A binder for this site on Ribonuclease 3, an enzyme that cleaves double-stranded RNA, had to cover a largely helical surface where hydrophobic side chains lay among charged ones. Burying the former is generally favorable, whereas taking water from the latter is costly unless new polar partners are supplied.

Target sequence: MEFLGDSVLGIVISDYLFNEEANLPEGELTKLRANIVCEDSLSEVANDINLGIHMLLGRGEEATGGRHRTSILADAFEAVIAAIYLDGGFESARQFILHHMENIIYDSRKGNIFRDYKTHLQEVLQGNGENNIWYRLIEEKGPDHNKRFVMEVGINDDVLGIGEGKSKKEAEQLAAKIALKKKLWEK

Starting minibinder sequence: QRGREFLMEFVEDLVVLAKYMVKRGEVRKAIEFVIKYAQLIAKYSPELAEELVESLEEILEEHRRQ

This is the structural model for those sequences.
Amino acid sequence: MEFLGDSVLGIVISDYLFNEEANLPEGELTKLRANIVCEDSLSEVANDINLGIHMLLGRGEEATGGRHRTSILADAFEAVIAAIYLDGGFESARQFILHHMENIIYDSRKGNIFRDYKTHLQEVLQGNGENNIWYRLIEEKGPDHNKRFVMEVGINDDVLGIGEGKSKKEAEQLAAKIALKKKLWEK
Amino acid sequence: QRGREFLMEFVEDLVVLAKYMVKRGEVRKAIEFVIKYAQLIAKYSPELAEELVESLEEILEEHRRQ
């Protein structure tokens, strides 16, 4: 079941990315696909659609390891995909996958776009002989189910940029974007 | 720069599903499915599209022996 579900999932995501990100280099498509279909992503979706598995695993899982729970949930999602494919065919499975993974796909594609800002900022600063780039969390706000993170980026004692996002990584990328704009304008 | 890694993974998944379809007796569906994606893949890698079609042919030959 999980091998069938894994293959169906892989085809659906590969086909989607191939059509929606046609201009990305193949290596970037590989990374994006891997991020979308990884166990952490699948376990997140499994939690969203099957609270019974979540409740059952939660009673003793803290004592035995969160990684084992993640793997079980990921396998469960793939098994659900396989079941939908066997019941309704490939298109039914495709619609199910794209519907329930919509947010993960969006976040992964957005994170790929923002990847370049941190890297580009580092390249610009290293070109000036500056290697002590730091990122710092300055605020975490919002309710537990909708957290927002505020990150700073700086060098030595200087703050270069501030960014806010729904993850620390997104906030870092936006902080780097601001810092990069500042450096380009001052130059 | 990465080579054909994305398309290779795509082909591998297609082969697994085609094998399953044929095992269930859904031979016509497997052929139509593989041809659809082989045509798509051939626009970018004729070699991998050929590999996909050859894998289907092997799957069909194994099925006929049973």
């Amino acid at each position: 079941m999980e091998f069938l579900g894994d293959s169906v999932l892989g085809i659906v995501i590969s086909d989607y990315l191939f059509n929606e990100e046609a201009n990305l280099p193949e290596g970037e498509l590989t990374k994006l696909r891997a991020n979308i279909v990884c166990e952490d992503s699948l376990s997140e979706v499994a939690n969203d659609i099957n609270l019974g598995i979540h409740m059952l695993l939660g009673r003793g899982e803290e004592a035995t390891g969160g990684r084992h729970r993640t793997s079980i949930l990921a396998d469960a999602f793939e098994a659900v995909i396989a079941a939908i494919y066997l019941d309704g065919g490939f298109e039914s499975a495709r619609q199910f996958i794209l519907h329930h993974m919509e947010n993960i796909i969006y976040d992964s594609r957005k994170g790929n776009i923002f990847r370049d800002y941190k890297t580009h900022l580092q390249e610009v600063l290293q070109g000036n002989g500056e290697n002590n780039i730091w990122y710092r969390l300055i605020e975490e706000k919002g309710p537990d189910h909708n957290k927002r993170f505020v990150m700073e980026v700086g060098i030595n004692d200087d703050v270069l940029g501030i960014g806010e996002g729904k993850s620390k990584k997104e906030a870092e990328q936006l902080a780097a974007k601001i810092a990069l704009k500042k450096k380009l304008w001052e130059k | 720069q990465r080579g054909r890694e994305f398309l290779m993974e795509f082909v591998e998944d297609l082969v697994v599903l085609a094998k399953y379809m044929v095992k269930r007796g859904e031979v016509r569906k497997a052929i139509e499915f593989v041809i659809k994606y082989a045509q798509l893949i051939a626009k970018y890698s004729p070699e991998l599209a050929e590999e996909l079609v050859e894998s289907l042919e092997e799957i069909l030959e194994e099925h006929r022996r049973q």

All structures and binding outcomes described here were computed, and none was measured. At the start, the binder's first helix ran from target Glu26 and Phe18 past Ile11 to Leu86, while its second helix added contacts with Ile11, Asp15, Phe18 and Phe90. Each design was made from the best one so far, called the parent.

Together, G3L, E5P and L17Y appeared to impair predicted binding severely. No reliable complex emerged. Tyrosine may have crowded the place of binder Leu17 against target Val8, Ile11, Tyr85 and Phe90, or proline may have disturbed the first helix, but the effects could not be separated.

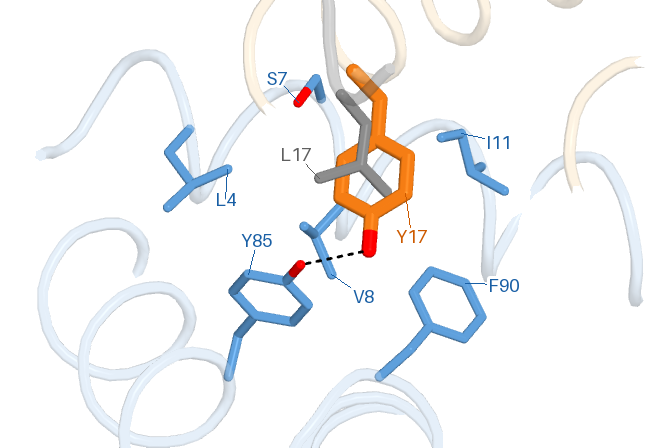
L17Y near target Val8, Ile11, Tyr85 and Phe90, with the old side chain gray, the new one orange and target residues blue. Throughout, dashed lines are the polar contacts of just the one model drawn; the text counts only contacts that most of the models share.

Modelling placed the combination of L7S, V16Y and R24Y far below the parent. The original residues, all in the first helix, had touched target Phe18, Ser7 and Leu86, respectively. The variant could not be positioned with confidence, leaving the cause open.

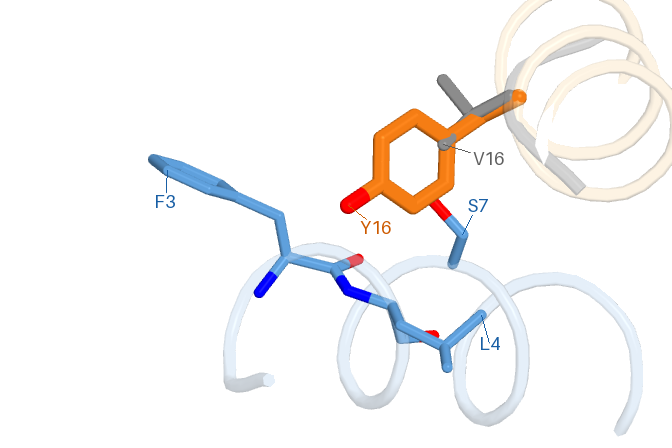
V16Y, laid onto the parent's pose, near target Phe3, Leu4 and Ser7.

Were the binder to take on L7R, the prediction ran, it would lose binding strength. Arginine kept the leucine's contact with target Phe18 and added a salt bridge and a backbone hydrogen bond to Glu26. These gains did not explain the result; perhaps the aromatic ring was better served by a wholly nonpolar neighbor.

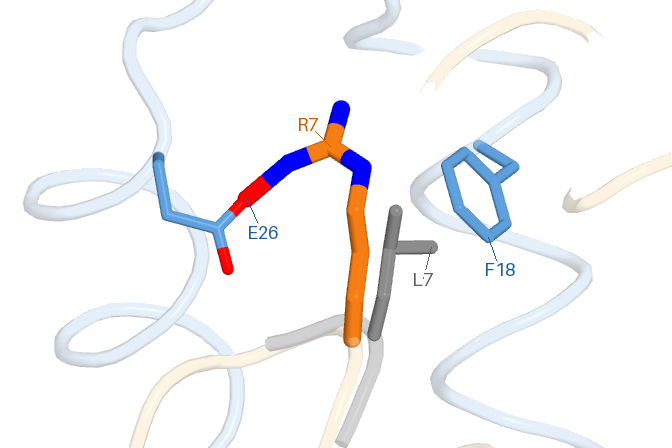
L7R beside target Phe18 and Glu26.

Relative to the parent, a design with E9Y, R24K and Y37L was expected to bind much worse. It found no dependable placement. Among the possible causes were removal of the binder's Glu9 salt bridge to target Arg33 and loss of its Tyr37 ring from target Ile11 and Asp15.

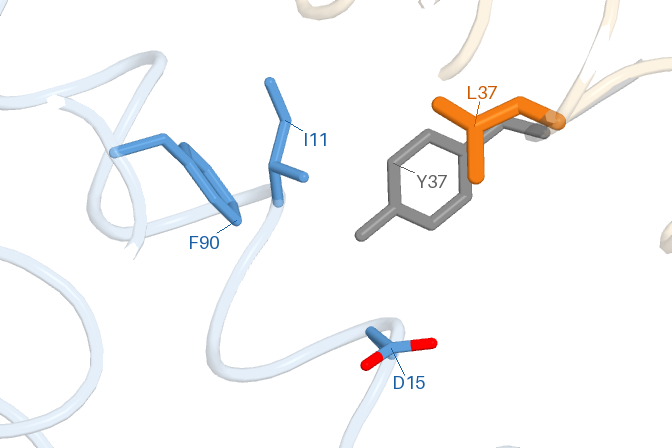
Y37L, laid onto the parent's pose, near target Ile11, Asp15 and Phe90.

E5K left the binder's predicted hold tighter. Near the start of the first helix, lysine lay against target Thr30 as glutamate had, although a backbone hydrogen bond to Glu26 was absent from this model. No new contact explained the gain, but reversing a negative charge near target Glu26 may have relieved repulsion. This design became the parent.

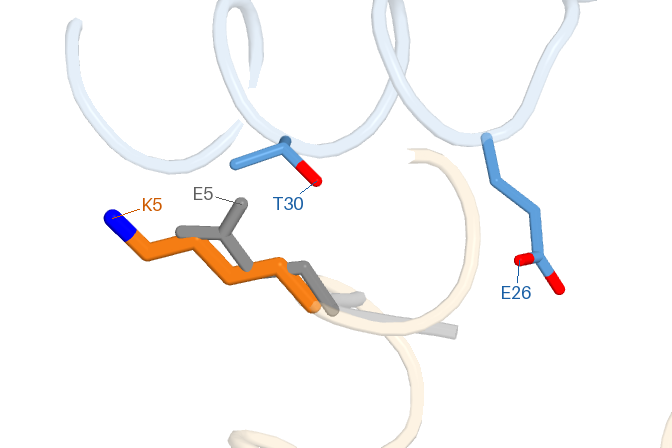
E5K beside target Glu26 and Thr30.

Carrying G3F, the binder was predicted to be weaker than the parent. The loop glycine had only grazed target Glu26 and Gly27, whereas phenylalanine rested on Glu26 and Leu29. Perhaps this packing did not repay the cost of placing a nonpolar ring beside polar groups.

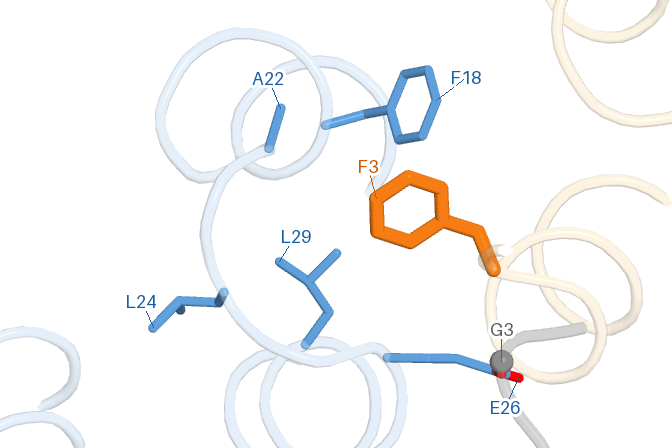
G3F, with the parent laid onto the new pose, near target Phe18, Glu26 and Leu29.

The replacements G3Y, F10L and Y20F together appeared to improve computed binding. In the binder's loop, Tyr3 lay against target Phe18, Glu26 and Leu29 and hydrogen-bonded to the backbone of Ala22 and Leu24. In the first helix, Leu10 retained target Ile11 and Ser14 but gave up Asp15, while Phe20 kept the tyrosine's contacts with target Leu4, Tyr85 and Leu86. The new hydrogen bonds offered a plausible explanation, though this design alone could not assign credit. All three replacements were carried forward.

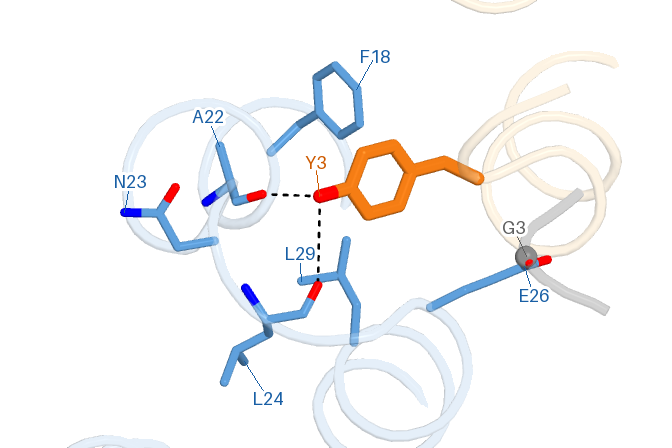
G3Y, with the parent laid onto the new pose, near target Phe18, Ala22, Leu24, Glu26 and Leu29.

The calculations put F33H below the parent. From the second helix, Phe33 had spanned target Ile11 and Phe90, but histidine reached only Phe90. A smaller, more polar ring probably covered this hydrophobic patch less well.

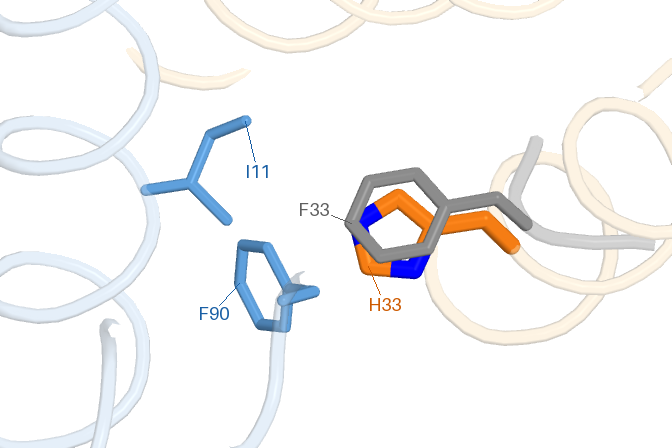
F33H beside target Ile11 and Phe90.

With F33W, the expected result was a loss of binding strength. Tryptophan still touched target Ile11 and Phe90, but binder Tyr37 lost its contact with Ile11. The larger ring may have displaced its neighbor, suggesting that size mattered here as well as hydrophobicity.

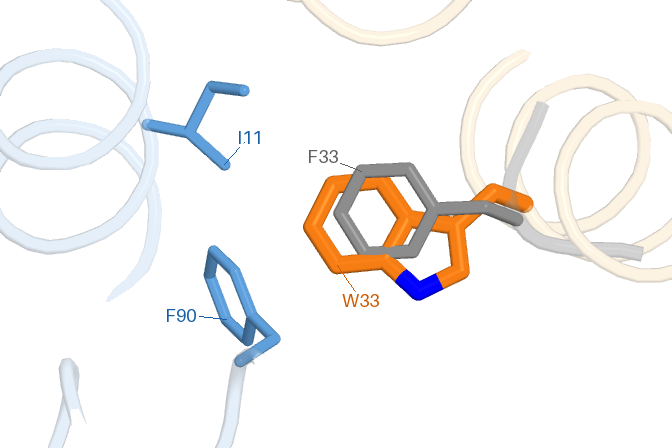
F33W beside target Ile11 and Phe90.

Compared with the parent, a design bearing E9L, L17S and Y37F was predicted to bind far worse. Its position on the target was uncertain. The replacements removed, respectively, the charge paired with target Arg33, a nonpolar side chain against Ile11, Tyr85 and Phe90, and the hydroxyl bonded to Asp15. Any of these could have mattered.

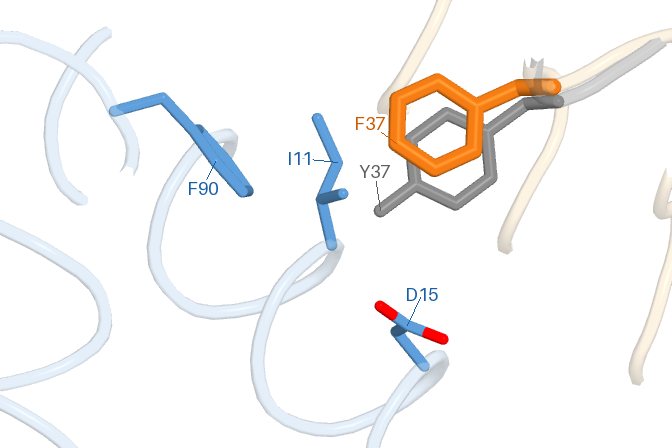
Y37F, laid onto the parent's pose, near target Ile11, Asp15 and Phe90.

L40M tightened the modelled hold on the target. Methionine, like leucine, reached from the second helix to target Phe18, and elsewhere binder Arg4 gained a backbone hydrogen bond to target Glu26. The flexible, unbranched side chain may have fitted the ring more comfortably. This design became the parent.

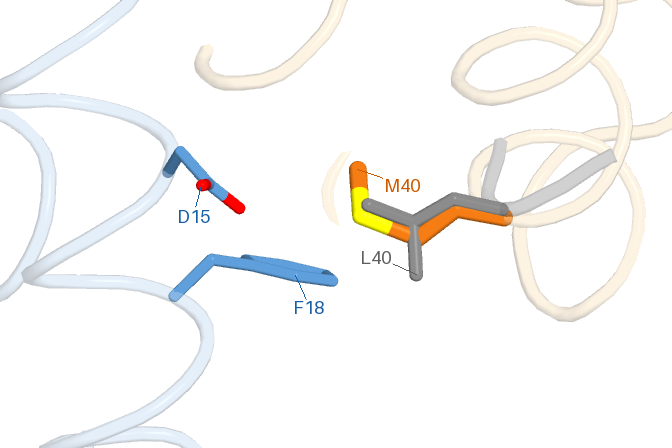
L40M beside target Asp15 and Phe18.

Bearing Y3F, the design was computed to be a weaker binder than the parent. The ring stayed on target Phe18 and Leu29 but lost its packing against Glu26 and the hydrogen bonds to Ala22 and Leu24. Because only a hydroxyl had been removed, the comparison suggested that this group anchored the loop, consistent with the earlier result for G3F.

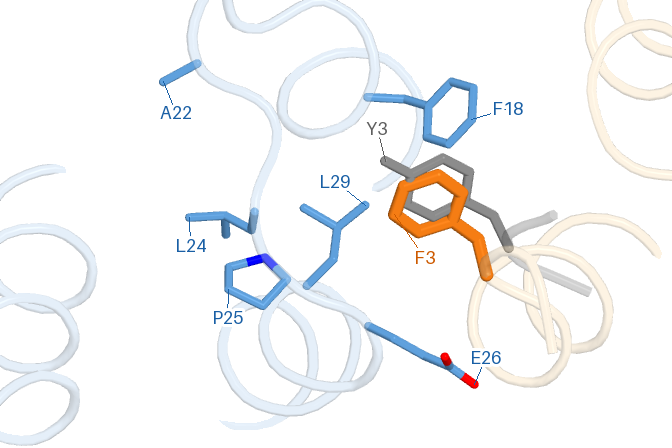
Y3F near target Phe18, Ala22, Leu24, Glu26 and Leu29.

Y37L on its own appeared to impair predicted binding greatly. Tyrosine had covered target Ile11 and hydrogen-bonded to Asp15, whereas the leucine variant gave no trustworthy complex. Leucine presumably lacked the reach and polar tip to serve both partners. This replacement might also have sufficed to undermine the earlier design that contained it.

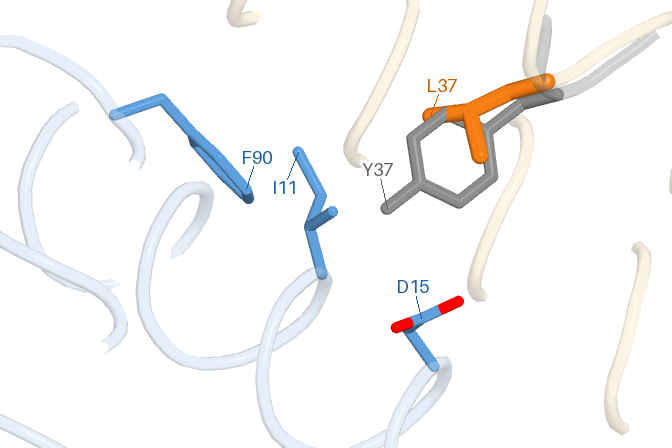
Y37L near target Ile11, Asp15 and Phe90.

Prediction ranked F6L far below the parent. At this position in the first helix, leucine still met target Ser14, Phe18 and Leu29, but lost the packing against Arg33 and the backbone hydrogen bonds to Glu26 and Arg33. Binder Tyr3 also lost contact with target Glu26. The full ring probably helped seat this end of the helix.

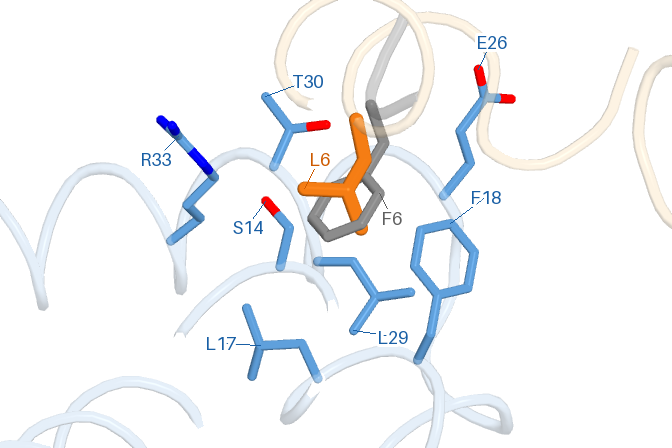
F6L among target Ser14, Phe18, Glu26, Leu29 and Arg33.

Giving the binder F6W was expected to cost it affinity. Tryptophan retained the phenylalanine's contacts, added packing against target Glu26 and Thr30, and hydrogen-bonded to the backbone of Leu29. Binder Arg4, however, lost its backbone hydrogen bond to target Glu26. The extra bulk may have shifted the helix enough to outweigh the added contacts.

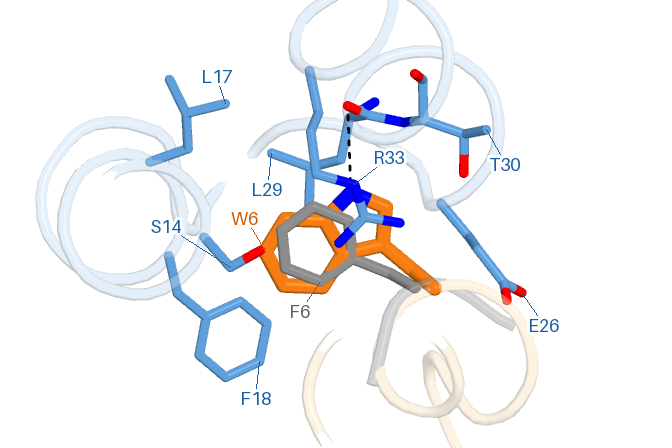
F6W among target Ser14, Phe18, Glu26, Leu29, Thr30 and Arg33.

Relative to the parent, the design combining R4M, Y37D and Y44M was computed to bind much worse. No convincing bound arrangement was found. Aspartate removed the Tyr37 ring and may have repelled target Asp15, although replacing binder Arg4 beside target Glu26, or binder Tyr44 against target Phe18, could have contributed.

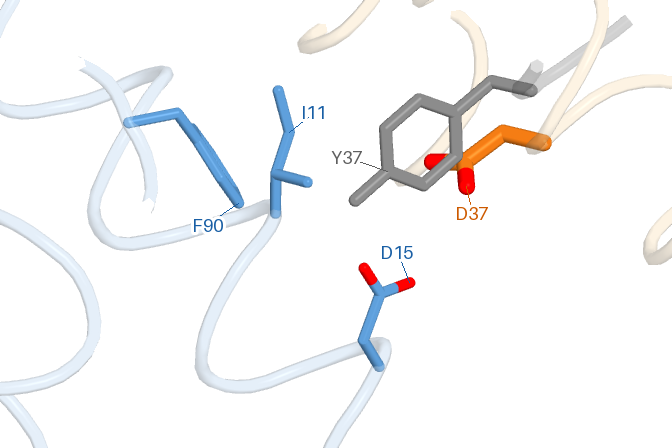
Y37D near target Ile11, Asp15 and Phe90.

L7A left the predicted hold looser. Alanine scarcely reached target Phe18, which leucine had covered, and new contacts from binder Phe6 and Leu10 apparently did not compensate. Taken with L7R, this suggested that the position needed both bulk and nonpolar character.

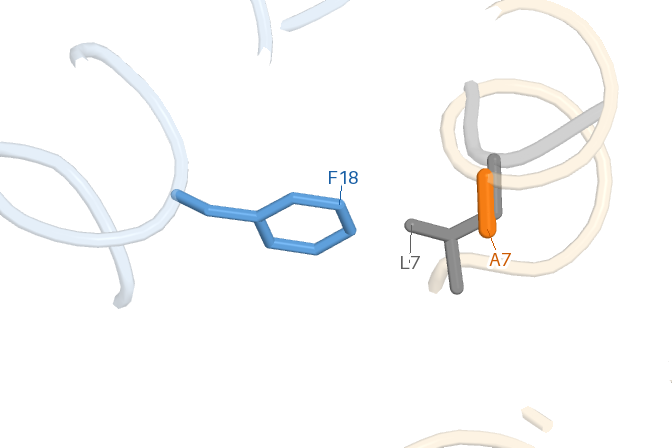
L7A beside target Phe18.

Carrying R4Q, the binder was expected to be weaker than the parent. Glutamine preserved the backbone hydrogen bond to target Glu26, while binder Lys5 gained contact with target Thr30 and binder Asp13 lost contact with target Gly10. These shifts gave no clear explanation, though losing a positive charge near Glu26 would fit the result for E5K.

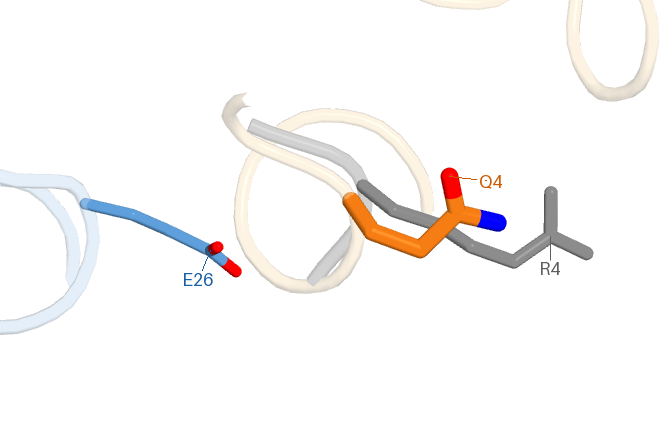
R4Q beside target Glu26.

The best design overall carried G3Y, E5K, F10L, Y20F and L40M. It was predicted to bind far better than the starting design, with a confidently modelled interface.

Its sequence was: QRYRKFLMELVEDLVVLAKFMVKRGEVRKAIEFVIKYAQMIAKYSPELAEELVESLEEILEEHRRQ

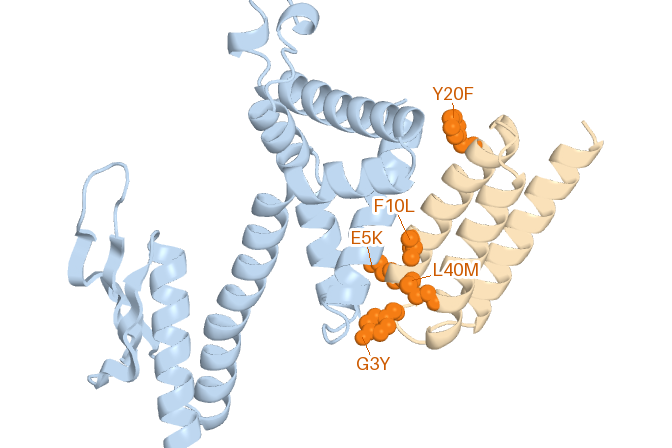
The whole final complex, with the target pale blue, the binder pale orange and side chains that differ from the start as orange spheres.

The predictions favored a binder that covered the target's hydrophobic residues with side chains of well-matched size. Around target Phe18, this meant phenylalanine at binder position 6, leucine at 7 and methionine at 40; across target Ile11 and Phe90, it meant phenylalanine at 33. Tyrosine was preferred where nonpolar surface adjoined a polar partner, at binder position 3 beside the target's loop backbone and at 37 beside target Asp15. Positive side chains were favored at binder positions 4 and 5, near target Glu26. The binder's Glu9 salt bridge and its Leu10, Leu17 and Phe20 packing also belonged to the interface, but were never tested singly.

Above all, the predictions argued against reducing binder Phe6 or Tyr37 to leucine. They also disfavored tryptophan at 6 or 33, histidine at 33, arginine or alanine at 7, and removal of the hydroxyl at 3. Added contacts alone were no assurance of better predicted binding.